# A nanobody against a serine/threonine kinase

## The starting design

The starting design is a nanobody (VHH) that sits against a eukaryotic non-specific serine/threonine protein kinase, whose sequence here may be just one domain. Every structure and binding outcome below is computed, and none is measured.

Target: MIEGRMHDEKVDLWSLGVLCYEFLVGKPPFETNTYQETYQRISRVEYTFPDFVTEGARDLISRLLLHNPSQRSTLREVLKHPWITANSSKPNCQKGKESTSKQS

Starting nanobody: QVKLEESGGGLVQAGGSLRLSCAASGSTAYLFPEGWFRQAPGKEREFVADISILYGGPYYADSVKGRFTIYRDNYKNTVYLQMNSLKPEDTAVYYCNALDYYILYHYWGQGTQVTVSS

Predicted starting complex, target first:
């Protein structure tokens, strides 16, 4: 059984933020070892960026990972974001695949 | 491995009560049970109730509002559906839905039968 729950646009944009963070950092933004702490971090939107994440990427991700759906960027706003437009004009634009692979 | 453990279904007379529970576990601490859907024979699966980190809640379908209550226990990673004043039209298989906040994927339980006799 694989039927997903119906998504609205705002949930899909949260998922884009999680994916962007994970591609850049190499691990997800709210990672902990317990359901209780992970729940708390997600509900409070508690995460940090390593020093190597650029200001453009931080700005985009911060506009996607917001608890209040009305405050999250719309899909239209995401497509116009400077970090997206600068990178999406290239044939193989990837949101930090190579740049996050690893300082460890 | 994702695991959804549903319980609390069964046979009950009209006007009675049942409490469904769904405990979620996976390889990471990102999987949370968030709600319930149901499917009666010959009908499409329909929303019953949820309580979600992203969507908020609790929210209820009109057909169950005032009779059903959804709540969660974060320490047990479990969501409950208290079903009161049950009617024959509530007869269905009830499916737990959980969201994995890392991959943003919905998992479904195997379903638990609720049968309300008149």
């Amino acid at each position: 059984m694989i039927e997903g729950r119906m998504h609205d646009e705002k949930v899909d944009l949260w998922s884009l933020g999680v994916l962007c963070y994970e591609f850049l950092v190499g691990k997800p933004p709210f990672e902990t070892n317990t359901y209780q702490e992970t729940y708390q971090r997600i509900s409070r939107v508690e995460y940090t960026f390593p020093d190597f994440v650029t200001e453009g990427a931080r700005d985009l991700i911060s506009r996607l990972l917001l608890h209040n759906p009305s405050q999250r960027s719309t899909l239209r706003e995401v497509l116009k974001h400077p970090w997206i437009t600068a990178n999406s004009s290239k044939p193989n634009c990837q949101k930090g695949k190579e740049s996050t692979s690893k300082q460890s | 491995q994702v695991k959804l453990e549903e319980s609390g279904g069964g046979l009950v007379q009209a006007g009675g009560s049942l409490r469904l529970s769904c405990a979620a576990s996976g390889s990471t601490a990102y999987l949370f049970p968030e709600g319930w859907f149901r499917q009666a024979p010959g009908k499409e699966r329909e929303f019953v109730a949820d309580i979600s980190i992203l969507y908020g809640g609790p929210y209820y379908a009109d057909s169950v509002k005032g009779r059903f209550t959804i709540y969660r226990d974060n320490y047990k990673n479990t969501v409950y559906l208290q079903m009161n004043s049950l009617k024959p039209e509530d007869t269905a298989v009830y499916y737990c839905n959980a969201l994995d906040y890392y991959i943003l994927y919905h998992y479904w339980g195997q379903g638990t039968q609720v049968t309300v006799s008149s």

Numbering runs sequentially along each chain, without an antibody scheme. The nanobody's CDR1 lies against the target's Pro28–Glu31 loop and the helix spanning Tyr35 to Ser43, which framework residues also touch. CDR2 reaches target Val11, Trp14 and Tyr39, while CDR3 meets target Trp14, Ser15, Glu22 and Ile42.

Each design makes one mutation in the nanobody and is compared with the baseline, the best design so far.

## CDR1 and CDR3 side chains

Q: In CDR1, Tyr30 rests against target Pro28, Phe30 and Glu31 and hydrogen-bonds to the Glu31 backbone. What does Tyr30Trp do?

A: The prediction is about level, so the baseline keeps tyrosine. Tryptophan touches target Pro28, Pro29, Phe30 and Ile42 but gives up the hydrogen bond. Its broader ring may make up for that loss.

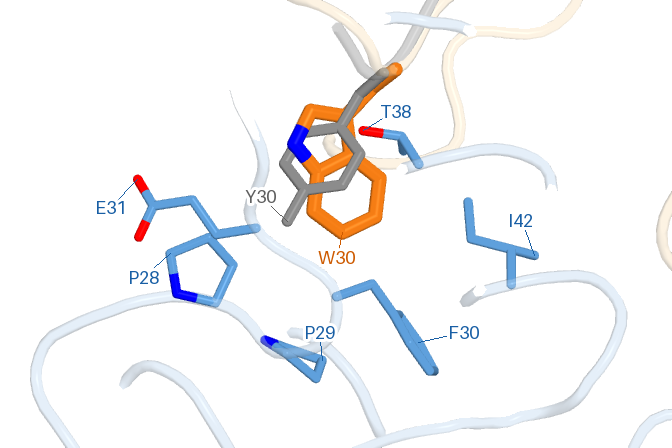
Tyr30Trp near target Pro28, Phe30, Glu31 and Ile42, with the old side chain gray, the new one orange and target residues blue. In every panel, a dashed line is a polar contact in that particular model; only those that persist from model to model count as bonds in the text.

Q: Leu104 in CDR3 touches target Trp14 and Ser15. How does Leu104Thr fare?

A: It comes out ahead in the prediction and becomes the baseline. Threonine contacts target Val11 and Ser15, and the nanobody's Tyr101 now reaches Trp14. A smaller, more polar side chain may suit the serine while leaving room for that ring.

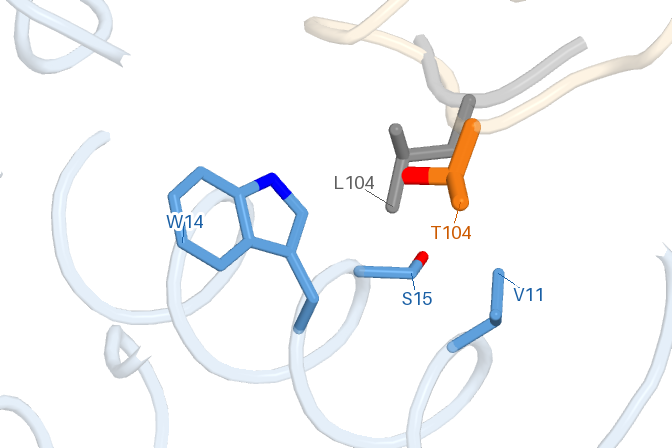
Leu104Thr with target Val11, Trp14 and Ser15.

Q: Leu31 in CDR1 only grazes target Tyr35. What follows from Leu31Tyr?

A: A large predicted loss follows, with no reliable placement of the nanobody. So faint a contact does not explain this, though leucine may help shape the loop.

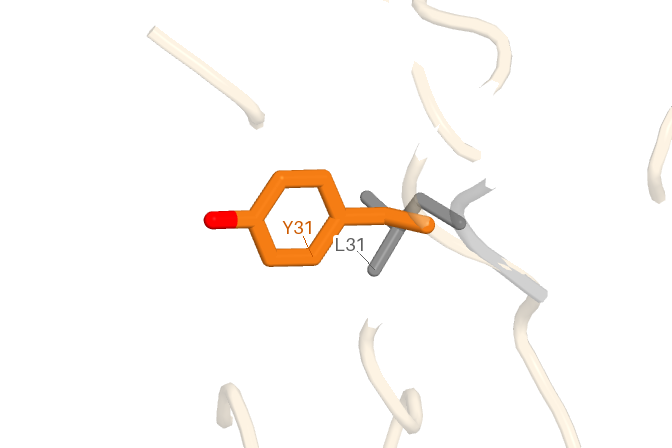
Leu31Tyr, with no target residue close enough to be drawn.

Q: The nanobody's Tyr30 now touches target Pro28, Phe30 and Thr38 and hydrogen-bonds to the backbone of Pro29 and Glu31. What about Tyr30Val?

A: This design comes out far behind in the prediction, and its position on the target is uncertain. Valine is hydrophobic, but probably too short to fill the space the ring occupies.

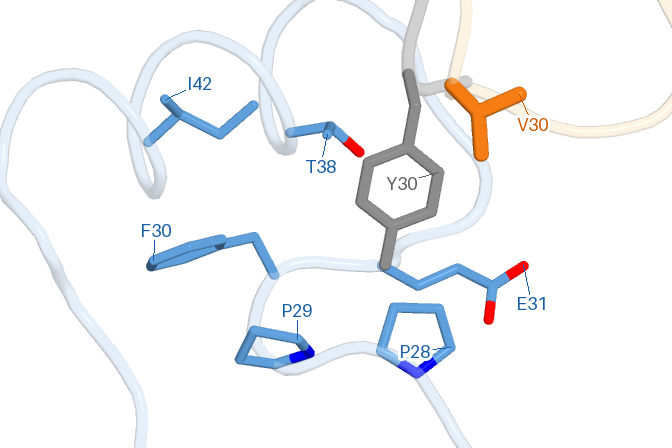
Tyr30Val beside the target's Pro28–Glu31 loop, Thr38 and Ile42.

Q: Tyr30Glu replaces the same ring and its backbone hydrogen bonds with a carboxylate. What is the result?

A: The predicted loss is large, and no dependable binding mode emerges. Glutamate cannot donate a hydrogen bond as tyrosine does, and its charge probably suits these largely nonpolar surroundings poorly.

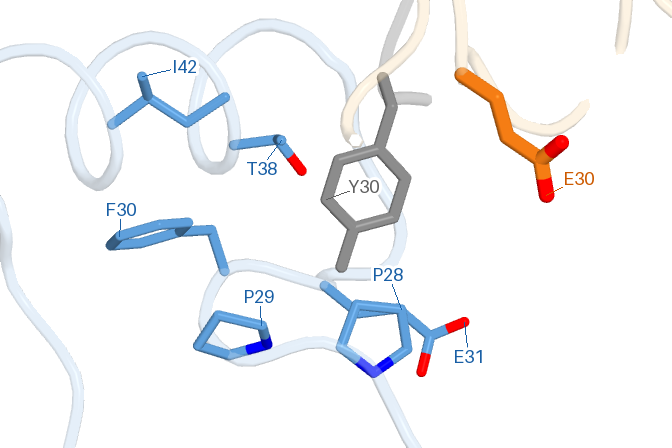
Tyr30Glu beside the target's Pro28–Glu31 loop, Thr38 and Ile42.

Q: Tyr101 in CDR3 lies against target Trp14 and Ile42. How does Tyr101Asp compare?

A: It falls far behind in the prediction, with no trustworthy model of the complex. A short, charged side chain is likely a poor substitute for a ring between hydrophobic residues.

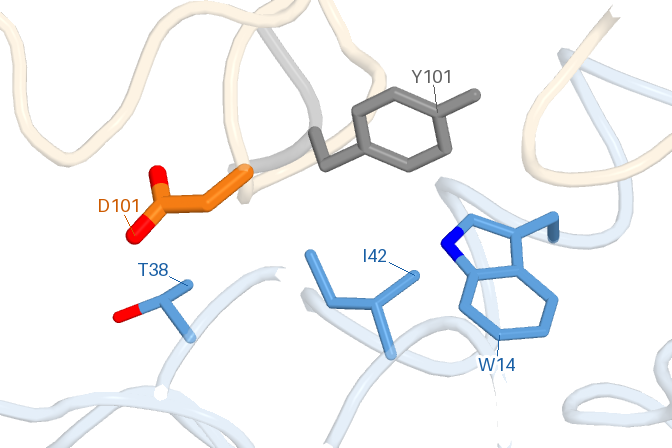
Tyr101Asp with target Trp14, Thr38 and Ile42.

Q: Back at the target's Pro28–Glu31 loop, Tyr30Thr exchanges the nanobody's ring for a small side chain with a hydroxyl. What happens?

A: The design comes out behind in the prediction and cannot be docked with confidence. A hydroxyl alone seems insufficient. Of the replacements tried here, only tryptophan keeps pace, which suggests that a large aromatic ring matters most.

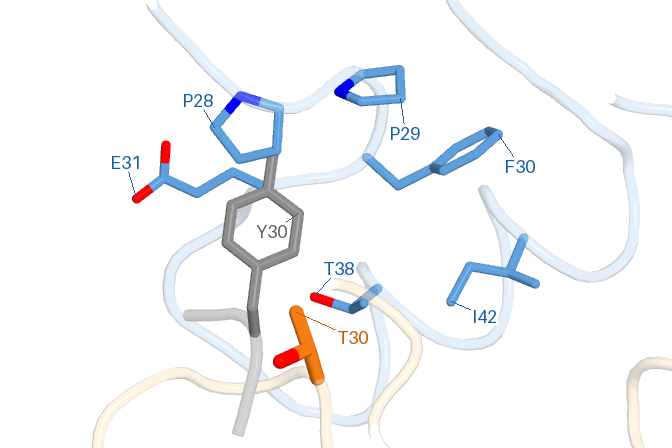
Tyr30Thr beside the target's Pro28–Glu31 loop, Thr38 and Ile42.

## The CDR2 tip and the CDR1 backbone

Q: Tyr55 in CDR2 touches target Val11 and hydrogen-bonds to the backbone of target Arg5. What does Tyr55Leu do?

A: The prediction hardly moves, and the baseline stands. Leucine rests against Arg5 and Val11 without the hydrogen bond, so that bond appears dispensable.

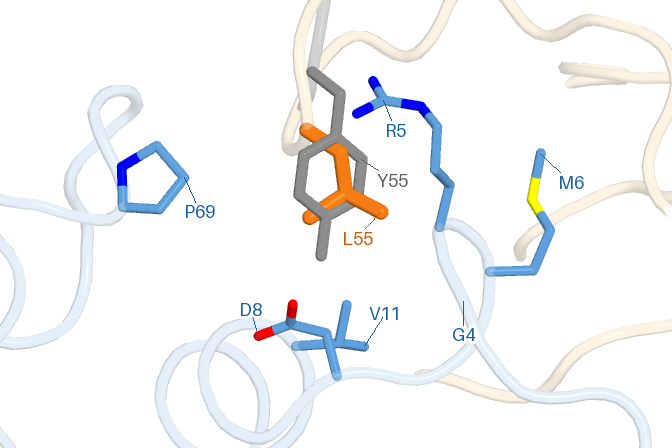
Tyr55Leu near target Arg5, Val11 and Pro69.

Q: Thr28 in CDR1 hydrogen-bonds through its backbone to target Tyr35. How does Thr28Ile fare?

A: It gives a predicted loss, although the backbone bond survives. The nanobody's Tyr30 trades its bond to the target's Pro29 backbone for one to the Phe30 backbone. Its Tyr30 and Phe32 gain target Ile42, while its Leu54 loses target Val11. Isoleucine may alter how the loop sits, but these mixed changes offer no clear cause.

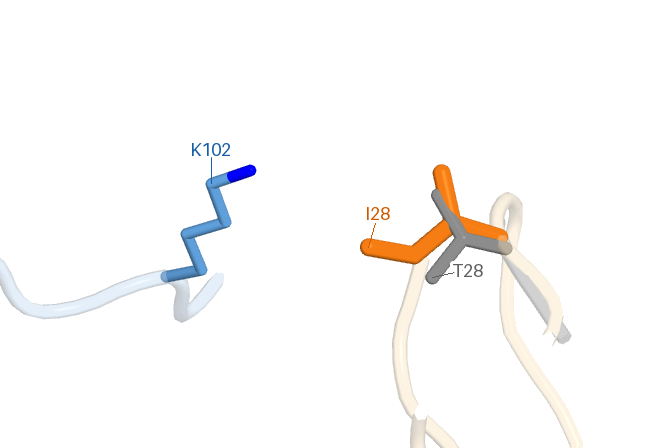
Thr28Ile with target Lys102.

Q: Tyr55Thr puts a small polar residue where the nanobody's tyrosine meets target Arg5 and Val11. Where does it land?

A: It finishes about even in the prediction and is not carried forward. Threonine touches target His7 instead. With leucine also tolerated, this position seems to ask for no particular contact.

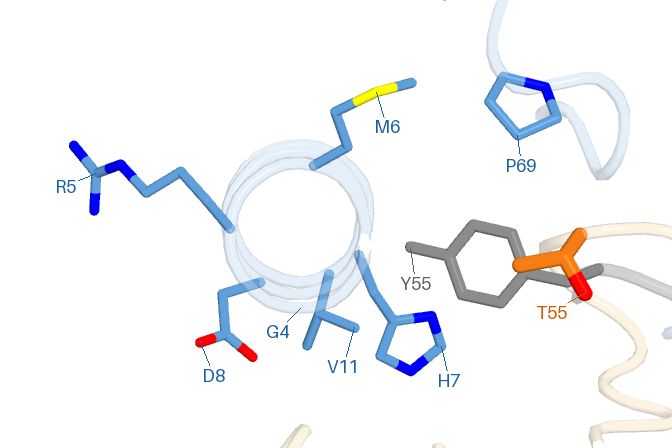
Tyr55Thr near target Arg5, His7, Val11 and Pro69.

Q: Leu54 in CDR2 sits against target Val11 and Trp14. What comes of Leu54Asp?

A: The mutation comes out behind in the prediction. Aspartate forms a salt bridge with target Arg5 and touches His67, but leaves Val11 and Trp14. CDR1 gains contact with target Ile42, while the nanobody's Ala29 loses target Thr34 and Thr38 and its Tyr30 loses Thr38. The salt bridge apparently does not repay what is given up.

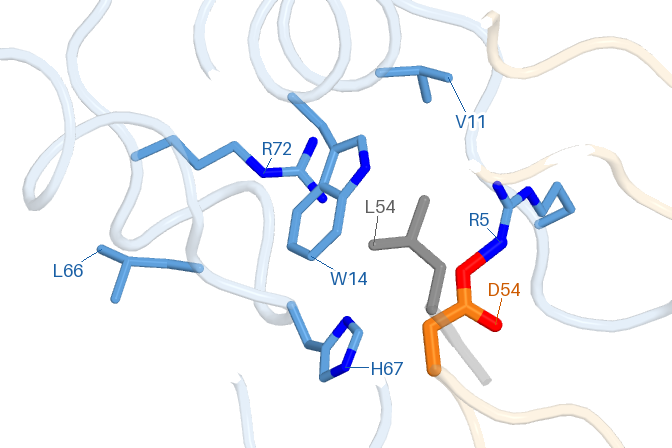
Leu54Asp near target Arg5, Val11, Trp14 and His67.

## Around the three loops

Q: Ile103 in CDR3 has no lasting contact with the target. What is the effect of Ile103Phe?

A: The effect is a large predicted loss, with no convincing placement of the nanobody. Contacts do not account for it, but a bulky ring might disturb the loop that presents the nanobody's Tyr101 and Tyr102.

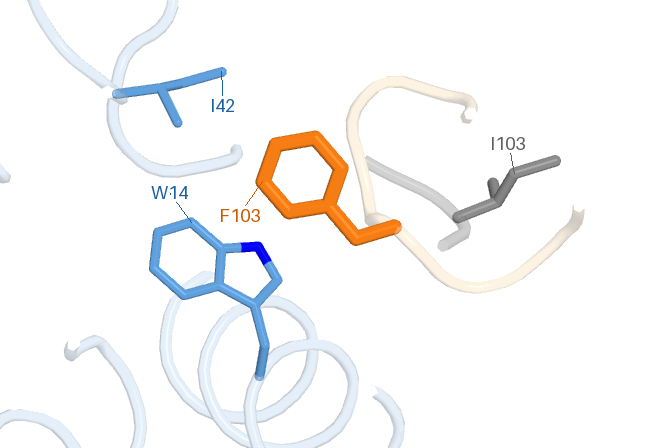
Ile103Phe, laid onto the earlier design's pose, with target Trp14 and Ile42.

Q: Tyr59 in CDR2 just brushes target Arg5. How does Tyr59His compare?

A: It brings a predicted gain and joins Thr104 in the baseline. Histidine makes no persistent contact with the target, so the contacts leave the gain unexplained.

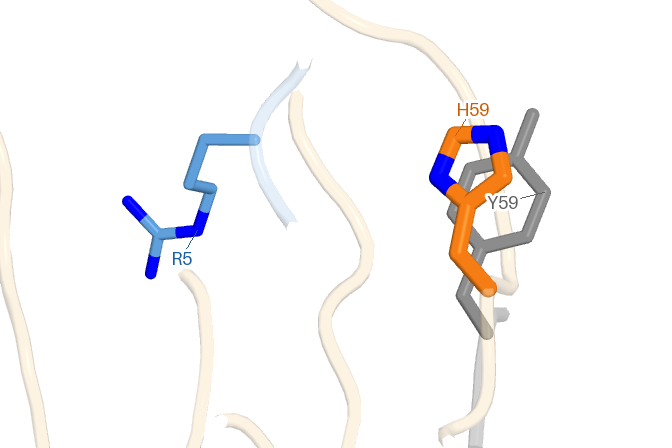
Tyr59His with target Arg5.

Q: Tyr102 in CDR3 touches target Val18, Glu22 and Pro28 and hydrogen-bonds to Glu22. What happens when Tyr102Phe removes its hydroxyl?

A: The design drops far behind in the prediction. Phenylalanine touches target Val18, Leu19 and Glu22 without the hydrogen bond, and the nanobody shifts. Its Phe32 gains target Ile42, but its Ala29 loses target Thr34 and Thr38, and its Tyr30 loses the bond to target Glu31. The hydroxyl's bond to Glu22 probably helps hold the whole nanobody in position.

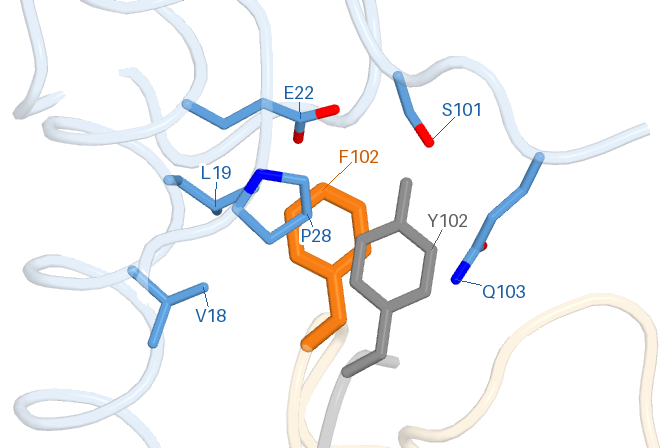
Tyr102Phe near target Val18, Leu19, Glu22 and Pro28.

Q: Phe32 in CDR1 lies along a target helix, on Tyr35, Thr38 and Tyr39. What does Phe32Ile do?

A: A predicted loss results. Isoleucine keeps only Tyr39. The nanobody's Thr28 and Ala29 lose their backbone bonds to target Tyr35 and Thr38, and Ala29 leaves Thr34 to rest on Thr38. The flat ring likely spans the helix and steadies CDR1 better than a branched chain can.

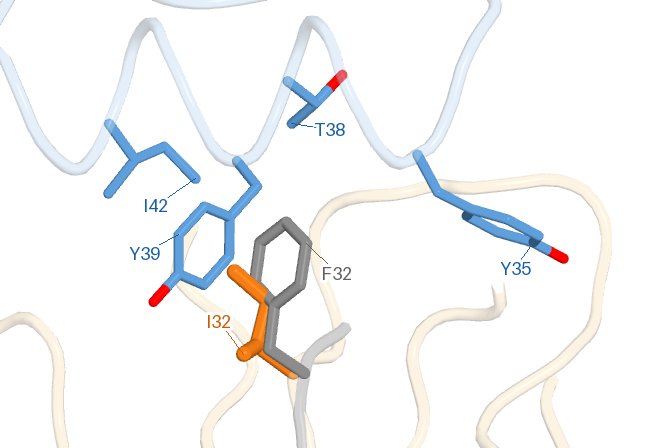
Phe32Ile with target Tyr35, Thr38, Tyr39 and Ile42.

## Beside the target's Trp14 and Ser15

Q: The nanobody's Leu54 still touches target Val11 and Trp14. How does Leu54His fare?

A: It comes out ahead in the prediction and is carried into the baseline. Histidine gives up Val11, keeps Trp14 and hydrogen-bonds to target His67. Elsewhere, the nanobody's Phe32 gains target Ile42, and its Thr104 swaps a close contact with target Ser15 for a backbone hydrogen bond. Its Ala29 loses the bond to target Thr38, and its Tyr55 leaves target Val11. Unlike aspartate, histidine may offer both a ring for Trp14 and a polar partner for His67.

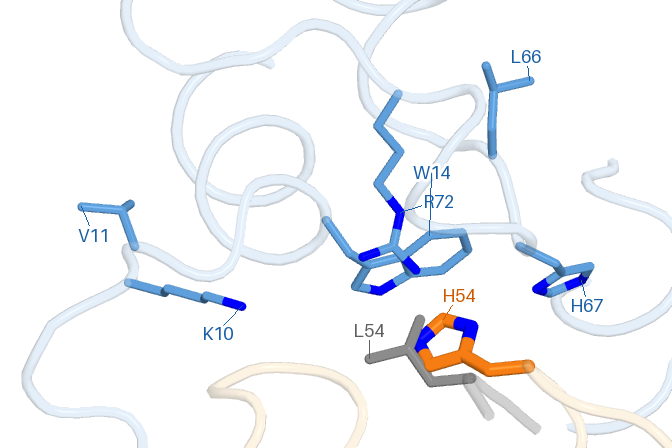
Leu54His near target Val11, Trp14, His67 and Arg72.

Q: With the nanobody's His54 touching target Trp14 and bonded to His67, what follows from His54Val?

A: The predicted loss is large. Valine still touches Trp14 but cannot make the bond to His67. The nanobody shifts, and its Tyr101 and Thr104 lose backbone bonds to target Trp14 and Ser15. Leucine also lacks the His67 bond, so valine's shorter reach may contribute too.

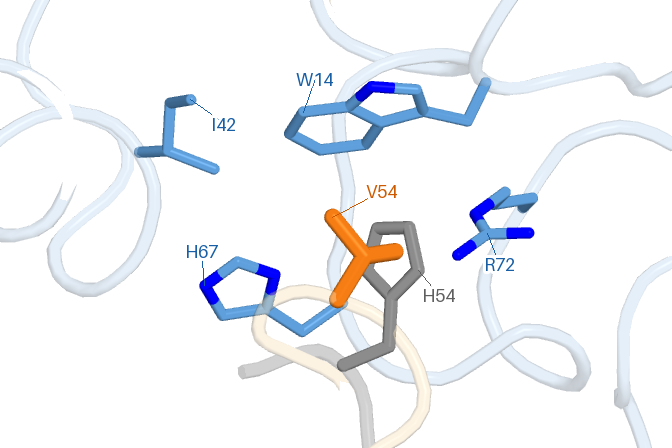
His54Val with target Trp14, Ile42, His67 and Arg72.

Q: Ile103 in CDR3 now lightly brushes target Ser15. What about Ile103Asn?

A: It comes out far behind in the prediction, and the model cannot place the nanobody reliably. That marginal contact explains little. Since phenylalanine also loses heavily, isoleucine's shape and hydrophobicity may support the loop itself.

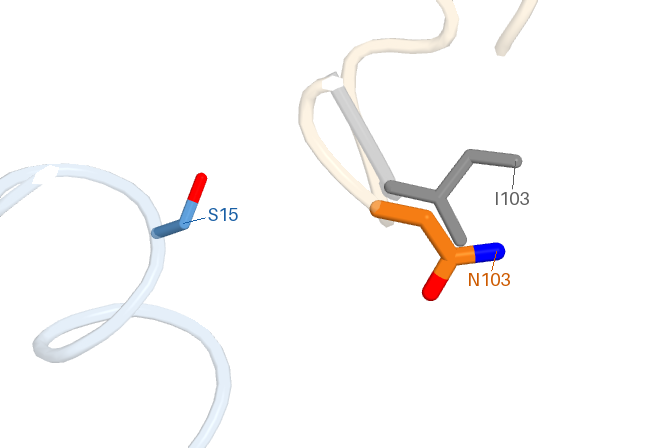
Ile103Asn with target Ser15.

## The whole complex

The best design carries Leu54His, Tyr59His and Leu104Thr. It comes out far ahead of the start in the prediction, and its modelled interface is moderately confident.

Final nanobody: QVKLEESGGGLVQAGGSLRLSCAASGSTAYLFPEGWFRQAPGKEREFVADISIHYGGPHYADSVKGRFTIYRDNYKNTVYLQMNSLKPEDTAVYYCNALDYYITYHYWGQGTQVTVSS

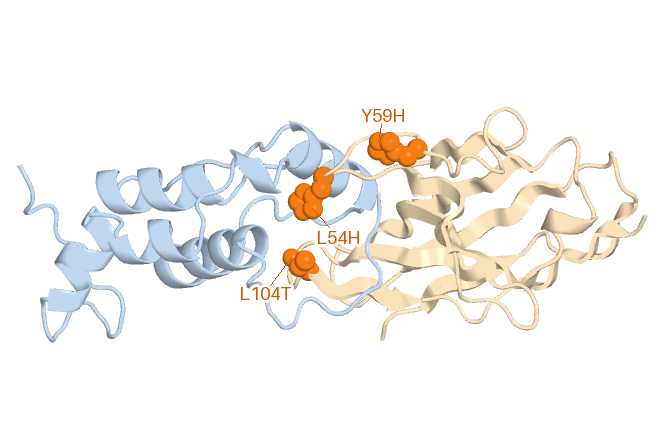
The whole final complex, with the target pale blue, the nanobody pale orange and the side chains that differ from the start as orange spheres.

## What this target wants

The predictions favor aromatic side chains at the heart of the interface. Nanobody position 30 needs tyrosine or tryptophan against the target's Pro28 loop, and Phe32 suits the helix bearing target Tyr35 and Tyr39. The nanobody's Tyr101 covers target Trp14 and Ile42, while its Tyr102 needs its hydroxyl, apparently for target Glu22.

Around that core, the predictions favor polar residues that fit their neighbors. The nanobody's His54 links target Trp14 and His67, and its small Thr104 ends up hydrogen-bonded to target Asp12 and Ser15. Histidine is preferred to tyrosine at nanobody position 59 for no evident reason, and position 55 accepts tyrosine, leucine or threonine.

The predictions argue against small side chains at nanobody position 30, acidic ones at 30, 54 and 101, valine at 54, and isoleucine at 28 or 32. They also favor keeping the nanobody's Leu31 and Ile103, where every replacement tried brings a large predicted loss even though these residues hardly meet the target.